# A nanobody interface on a Rhodococcus antitoxin domain protein

The surface covered by the nanobody centres on a loop and an adjoining helix, where acidic side chains lie among hydrophobic ones, and extends onto nearby strands. It belongs to an antitoxin Xre/MbcA/ParS-like toxin-binding domain-containing protein from Rhodococcus.

Target sequence: MVDTIGTAGDDRGMSTAEKDFEVMAHRLVEASGAPDERDLAYARAGLDGIVNGLKARRAWSEHVGDILTPSEALAVAGWTRAALSKAVREHRVLRLTGGNGKYGYAAAGFTDVRPAKPILGIQQVLRVWADVDPQGWSTVAWLAAEQPELGGRTPRRALLDGDVPVVARAARAAASRLAA

Starting nanobody: EVQLVESGGRLVRTGGSLRLSCAASGYISGSLRSGWFRQAPGKEREVVAAITASFSVTWYADSVKGRFTISRDNAKNTVYLQMNSLKPEDTAVYYCARSINIFFDYSDLSEVDYWGQGTQVTVSS

Backbone model:
């Protein structure tokens, strides 16, 4: 699963992740000989999983609250599995897809007290970001990052403060920049 | 740079109680998942209990449900395992664990980021 992530940082102008990516790509080409479109799609899916895992580690270390398993999300919200699935489809909860294909649910999308509830107004954010960030990692990072247009607050804090229209506007602007 | 230090393991009699502690040194995000694992002689390391950072949702192996309680003190960056009604089959080295991997599901030991050195618990007849 995880490669030699413990390797000391490399200052030669290429991140550890970039070096690992190049090694993996080279080995794929060597193994395939002349990779066709299907071989490349297979390799891309595997690399997307690794990238999502790296994003998860980075987001966790500095900015993003806990990520709940499906059973944990059900327990804190008091929901059935069907209700959780529906909440995902209706953009009421932020689901994250990990490198191993498993789902997680951002605690940052819920209130802090049990039974946990989706933060008021989060649906307006999640609907806007769904198409540009289907695996959820850029969305959760944005929710956790201080924004100048919110007076230095995070979007999560601004939602909790009740400033839903302002956050929705900021979310649309940020999603447009990501899509471009 | 993060080090996990377990303490509290010792010899106790069947039916006794014991509290293990796991303190973290260095910076550790309060968002990390925490768990206790154990390894008996000749056996594979197994998860005993786990707790989330948010909401303090706990999970226990069937063999310890009702007897063991995991908890955490965020101010002290410490995780505890209260073990009651101890049995000889609880004899093992107990390890605390923390994971940055947010999809850690307790069955995949390779996803644990930090292990302690272990503390021996021995339960005599």
């Amino acid at each position: 699963m995880v490669d030699t992530i413990g390797t000391a940082g490399d200052d030669r102008g290429m991140s550890t992740a970039e070096k690992d990516f190049e090694v993996m790509a080279h080995r794929l080409v060597e193994a395939s000989g002349a990779p066709d479109e299907r071989d490349l799609a297979y390799a891309r899916a595997g690399l997307d999983g690794i990238v999502n895992g790296l994003k998860a580690r980075r987001a966790w270390s500095e900015h993003v609250g806990d990520i709940l398993t499906p059973s944990e999300a059900l327990a804190v919200a008091g929901w059935t599995r069907a209700a959780l699935s529906k909440a995902v489809r209706e953009h009421r909860v932020l689901r994250l897809t990990g490198g191993n294909g498993k789902y997680g649910y951002a605690a940052a999308g819920f209130t802090d007290v049990r039974p946990a509830k989706p933060i008021l107004g989060i649906q307006q954010v999640l609907r806007v970001w769904a198409d540009v960030d289907p695996q959820g990692w850029s969305t959760v990072a944005w929710l956790a990052a201080e924004q100048p247009e919110l007076g230095g607050r995070t979007p999560r804090r601004a939602l909790l403060d009740g400033d839903v229209p302002v956050v929705a506007r900021a979310a649309r602007a940020a999603a447009s920049r990501l899509a471009a | 740079e993060v080090q996990l230090v377990e303490s509290g393991g010792r010899l106790v009699r069947t039916g006794g109680s014991l509290r293990l502690s796991c303190a973290a040194s260095g910076y550790i995000s309060g968002s990390l998942r925490s768990g206790w694992f154990r390894q008996a002689p000749g056996k594979e390391r197994e998860v005993v209990a786990a707790i989330t950072a948010s909401f303090s949702v706990t999970w226990y192996a069937d063999s310890v449900k009702g007897r063991f309680t995991i908890s955490r003190d965020n101010a002290k960056n410490t995780v505890y395992l209260q073990m009651n009604s101890l049995k000889p089959e609880d004899t093992a080295v107990y390890y605390c664990a923390r994971s940055i991997n947010i999809f850690f599901d307790y069955s995949d030991l390779s996803e644990v980021d930090y292990w302690g050195q272990g503390t021996q618990v021995t339960v005599s007849s």

All structures and changes in binding described here are computed, and none has been checked by measurement. Residues are numbered sequentially along each chain, without an antibody numbering scheme.

All three binding loops initially reach the target. In CDR1, R33 pairs with target D66 and E72. In CDR2, F55 rests against a patch around target L68 and V76, while I102 and F103 of CDR3 both meet target W137. Every edit is made to the binder, always on the best design so far.

## The acidic centre and its flanks

The first design, F55W/I100W, enlarges two side chains. Binder F55 lies against target L68, V76, D112, R114 and A116, and I100 in CDR3 leans on target R57. The sequence containing both tryptophans is predicted to bind more loosely. It cannot be placed reliably on the target, so crowding by either indole ring is only a possible explanation.

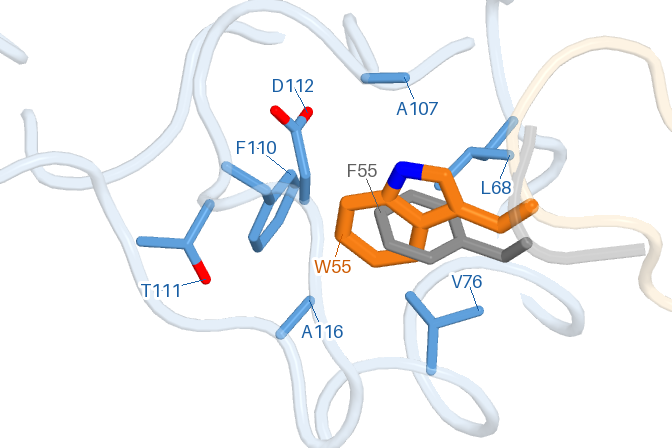
F55W beside target L68, V76, D112 and A116, with the old side chain gray, the new one orange and target residues blue. Here and below, any dashes link polar atoms that lie close in one sampled model; the text counts only contacts that most of the models share.

S31K/T52H alters a CDR1 serine that grazes target G65 and D66, and a CDR2 threonine that rests on target E72. The prediction flags a possible loss of affinity, with no dependable pose. Lysine might be expected to suit this acidic area, but histidine may fit poorly in the space threonine occupies.

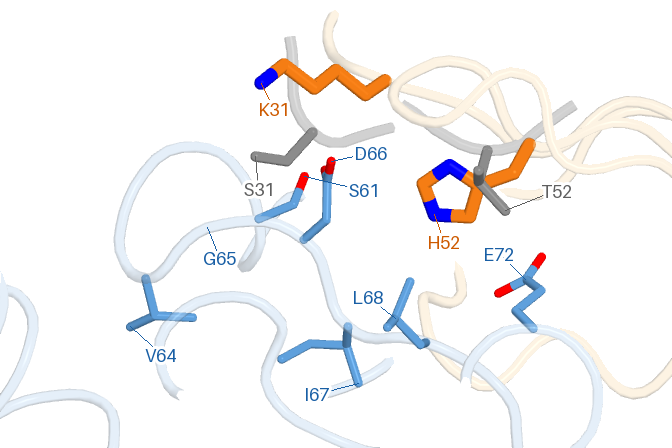
S31K and T52H near target G65, D66 and E72.

S31I/I102P changes the same serine together with binder I102, which sits against target W60, I67 and W137. Relative to the best design so far, this one is predicted to bind about the same. The new I31 makes no lasting contact, and P102 retains only target I67. Binder L32 now meets target D66, which may offset the lost packing. The edits are not kept.

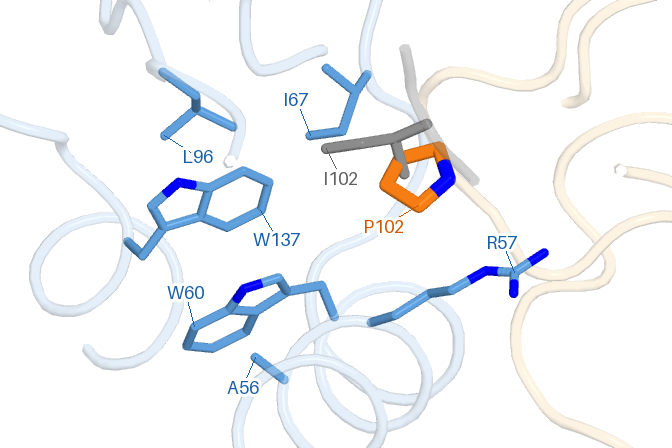
I102P among target W60, I67 and W137.

R33N/I100V shortens the isoleucine beside target R57 and replaces the arginine that forms salt bridges with target D66 and E72 and a hydrogen bond to the target I67 backbone. This sequence is computed to bind far more loosely, and its placement is uncertain. Asparagine has neither the charge nor the reach of arginine, a likely cause, although the valine may contribute.

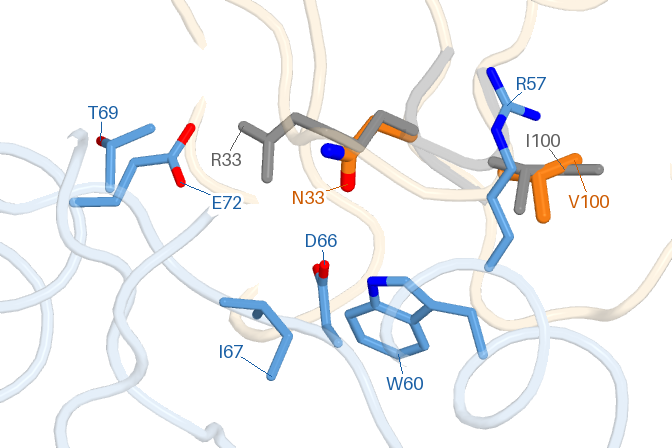
R33N and I100V with target R57, D66, I67 and E72.

## The E72 helix and the strand surface of the target

T52Q/N101S/F103Y edits the threonine on target E72 and two CDR3 residues. Binder N101 brushes target R57, while F103 lies across target L96, G98, K102, Y103, G104 and W137. The calculation points to a possible affinity loss and yields no trustworthy contacts. The longer glutamine or the added tyrosine hydroxyl could be hard to accommodate.

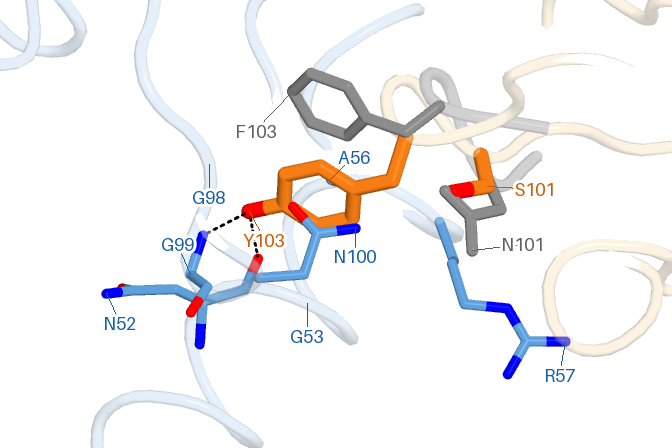
F103Y and N101S near target R57, G98 and N100.

T52F/D113E puts an aromatic ring at the position facing target E72 and lengthens the CDR3 aspartate that pairs with target R57. Relative to the best design so far, it is expected to bind much worse. No convincing pose emerges. Since glutamate preserves the charge, a bulky nonpolar ring beside the target carboxylate is the more natural suspect, but the edits are not separated.

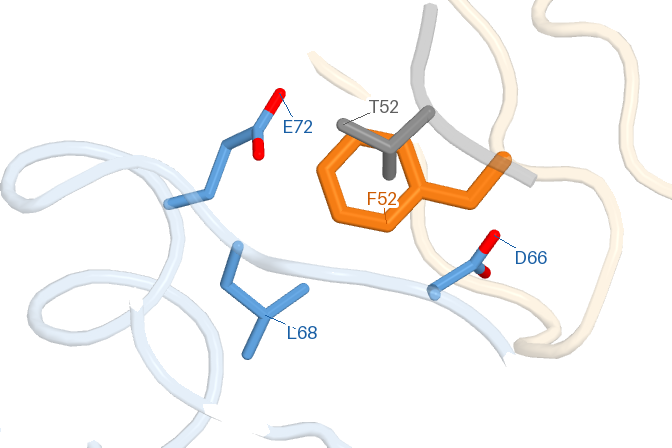
T52F beside target D66, L68 and E72.

In T52H/F103T, the threonine on target E72 again becomes histidine, and the phenylalanine on the strands becomes small and polar. The sequence containing this pair binds far more loosely in the prediction, without a settled pose. The loss exceeds that of S31K/T52H, suggesting that removing the ring carries a cost of its own.

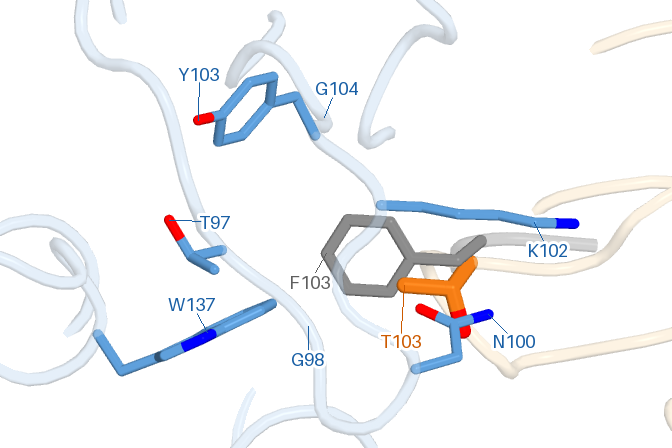
F103T with target G98, K102, Y103, G104 and W137.

S29D/I100M/F103I combines an edit at a CDR1 serine lacking stable contacts with edits at the residues on target R57 and the strands. A possible drop in affinity is predicted, and the new contacts are unresolved. Isoleucine is hydrophobic, but it may not reproduce the broad, flat face of phenylalanine.

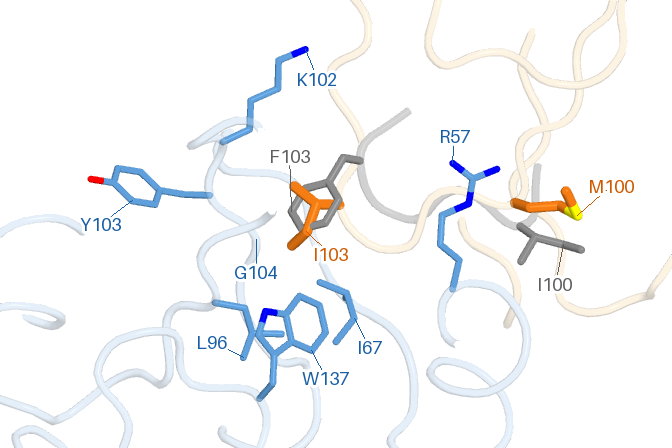
F103I and I100M with target R57, L96, Y103 and W137.

V57H/N101D/E111N changes a CDR2 valine lying against target E72, the asparagine that skims target R57, and a CDR3 glutamate with no regular partner. Against the best design so far, still the starting nanobody, modelled binding is worse. With no reliable pose, contacts cannot explain the result.

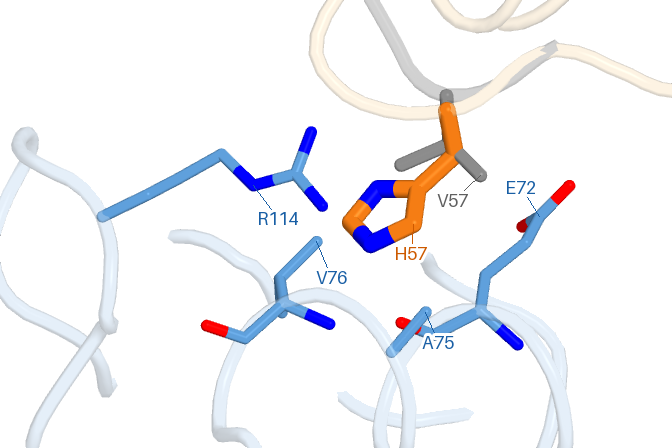
V57H near target E72, A75, V76 and R114.

## Around target W137 and the D66 loop

I102Y/F103W enlarges both CDR3 residues that meet target W137, the first also touching target W60 and I67 and the second the strands. This sequence is predicted to bind with roughly unchanged tightness and is not carried forward. Binder Y102 lies against target R57 and W137, whereas W103 only grazes target I67 and T69. The tyrosine may compensate for the lost strand contacts, so phenylalanine at binder position 103 does not appear indispensable.

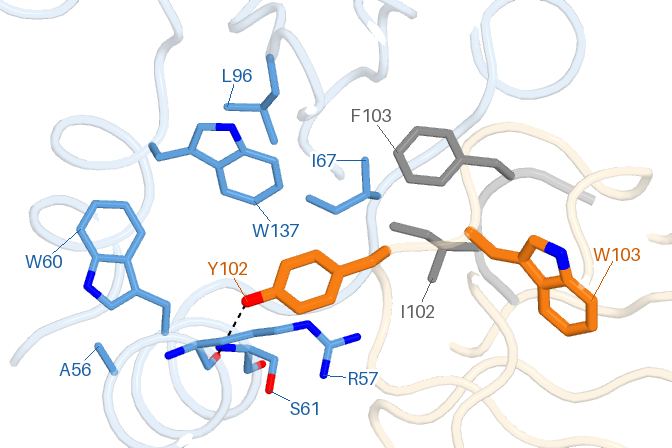
F103W and I102Y among target R57, W60, I67 and W137.

L32R/F55Y/N101S edits a CDR1 leucine without a steady partner, the phenylalanine on the target L68 and V76 patch, and the asparagine near target R57. The prediction flags a possible affinity gain, and all three edits are carried forward. In a shifted pose, binder R32 lightly touches target S61, G65 and D66, and S101 has no persistent contact. Binder Y55 makes backbone hydrogen bonds to target D66 and R114 and rests against target D66, A107 and R156. Binder T52 moves from target E72 to D66, which both it and binder S54 now hydrogen bond, while binder D105 loses its salt bridge to target K102. Added positive charge and hydrogen bonding near the acidic loop may explain the gain, though no single edit can be credited.

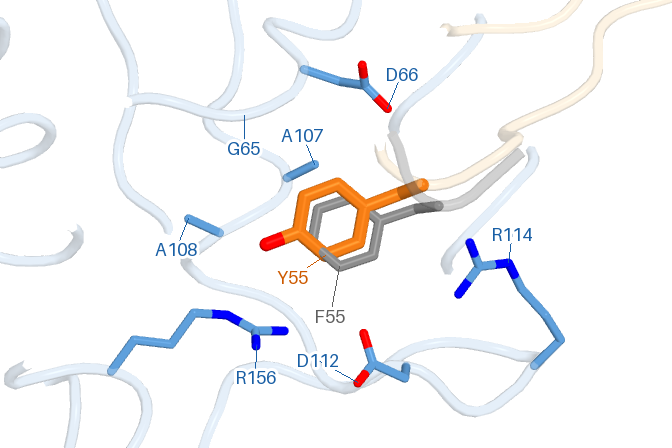
F55Y with target D66, A107, R114 and R156.

A53R/S54A changes two CDR2 residues whose backbones hydrogen bond to target D66; the serine also bonds to it through its side chain and touches target G65. Relative to the best design so far, this pair is expected to bind better, and it is retained. The pose shifts again, with binder R53 forming a salt bridge to target D66 and A54 lying against the same residue. Binder R32 gains a hydrogen bond to the target G65 backbone, T52 returns to target E72, and Y55 reaches target L68. The new charge pair plausibly outweighs the hydrogen bonds surrendered at target D66.

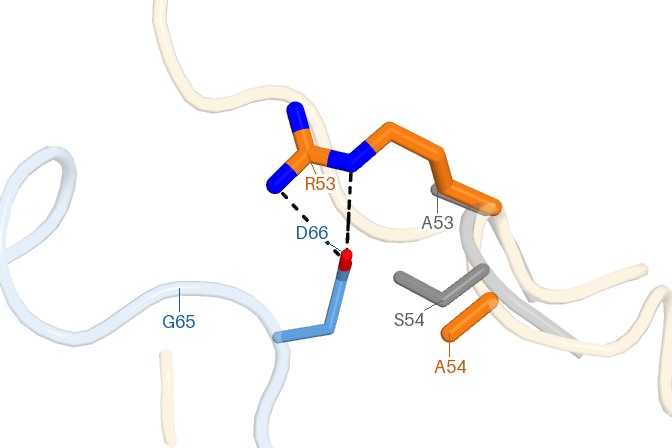
S54A and A53R beside target G65 and D66.

G30S/I102L replaces a CDR1 glycine with no stable contact and the isoleucine that now touches target I67 and W137. The sequence containing these edits is computed to bind more tightly and becomes the best design so far. Binder S30 just reaches target E62, and L102 meets target W60 as well as I67 and W137. Leucine's different branching may suit this hydrophobic cluster, although serine could also help by steadying CDR1.

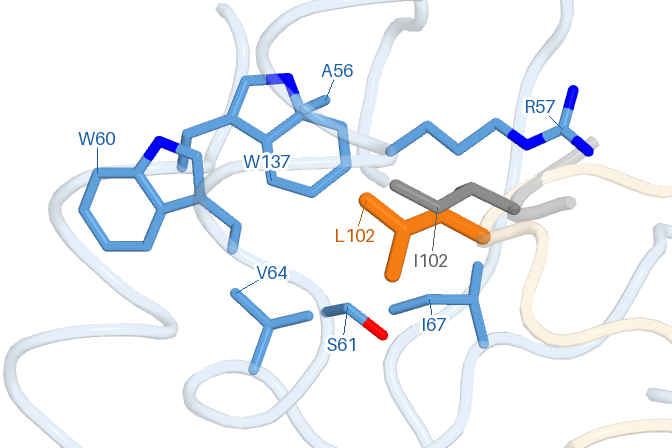
I102L among target W60, I67 and W137.

## The central loop and the rim

R33Y/A54H/D113E alters the arginine bonded to target E72 and the I67 backbone, the alanine against target D66, and an aspartate that by now has no lasting contact. The calculation signals a possible large loss of affinity and gives no credible pose. As with R33N, removal of the central salt bridge is a likely reason, though the accompanying edits may share responsibility.

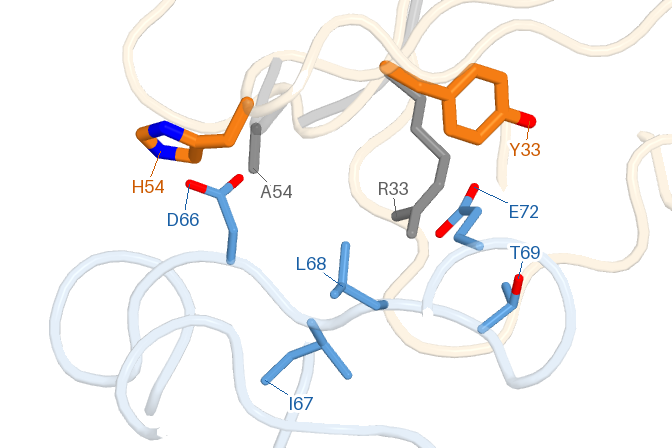
R33Y and A54H near target D66, I67 and E72.

I28T/S56G/E111D makes one edit in each binding loop. Binder S56 brushes target R114, while I28 and E111 have no consistent partners. Relative to the best design so far, predicted binding is about the same, and the edits are set aside. The pose shifts, but G56 still only grazes target R114 and the other two remain unengaged, as might be expected of peripheral positions.

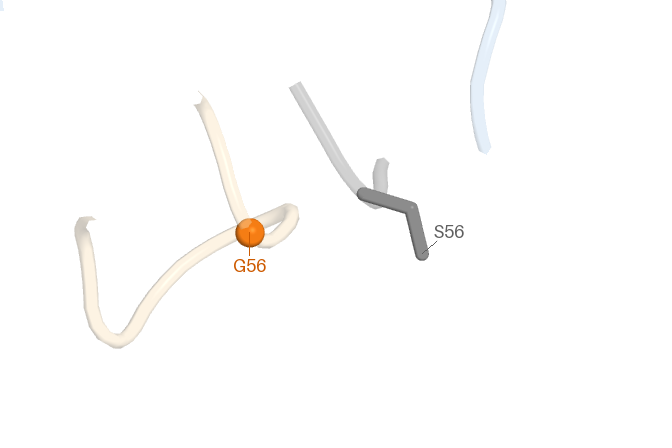
S56G, with no target residue close enough to be drawn.

## The assembled interface

The best design overall carries G30S/L32R/A53R/S54A/F55Y/N101S/I102L and is predicted to bind far better than the starting nanobody.

Final sequence: EVQLVESGGRLVRTGGSLRLSCAASGYISSSRRSGWFRQAPGKEREVVAAITRAYSVTWYADSVKGRFTISRDNAKNTVYLQMNSLKPEDTAVYYCARSISLFFDYSDLSEVDYWGQGTQVTVSS

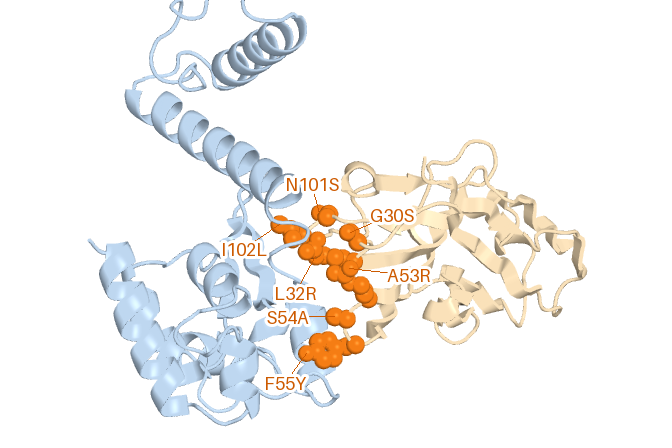
The final complex, with the target pale blue, the binder pale orange and side chains that differ from the start as orange spheres.

This interface is modelled with moderate confidence. Binder R32 hydrogen bonds to target S61 and G65, and D105 again pairs with target K102. Binder Y55 occupies the original phenylalanine patch and adds a hydrogen bond to the target T111 backbone.

The predictions favor arginines around the target's acidic centre: binder R33 for target E72, R53 for target D66, and R32 along the adjacent backbone. Around target E72 they favor keeping the compact binder residues T52 and V57, with Y106 supplying a hydrogen bond. On the flanks, the preferred binder has tyrosine at 55, leucine at 102 against the target's tryptophans, and phenylalanine at 103 on the strands.

They disfavor replacing binder R33, enlarging T52, or putting a smaller, nonaromatic residue at 103, and every design that edits I100 or D113 also fares worse. Because each design combines edits, these preferences remain inferences, strongest where several designs agree.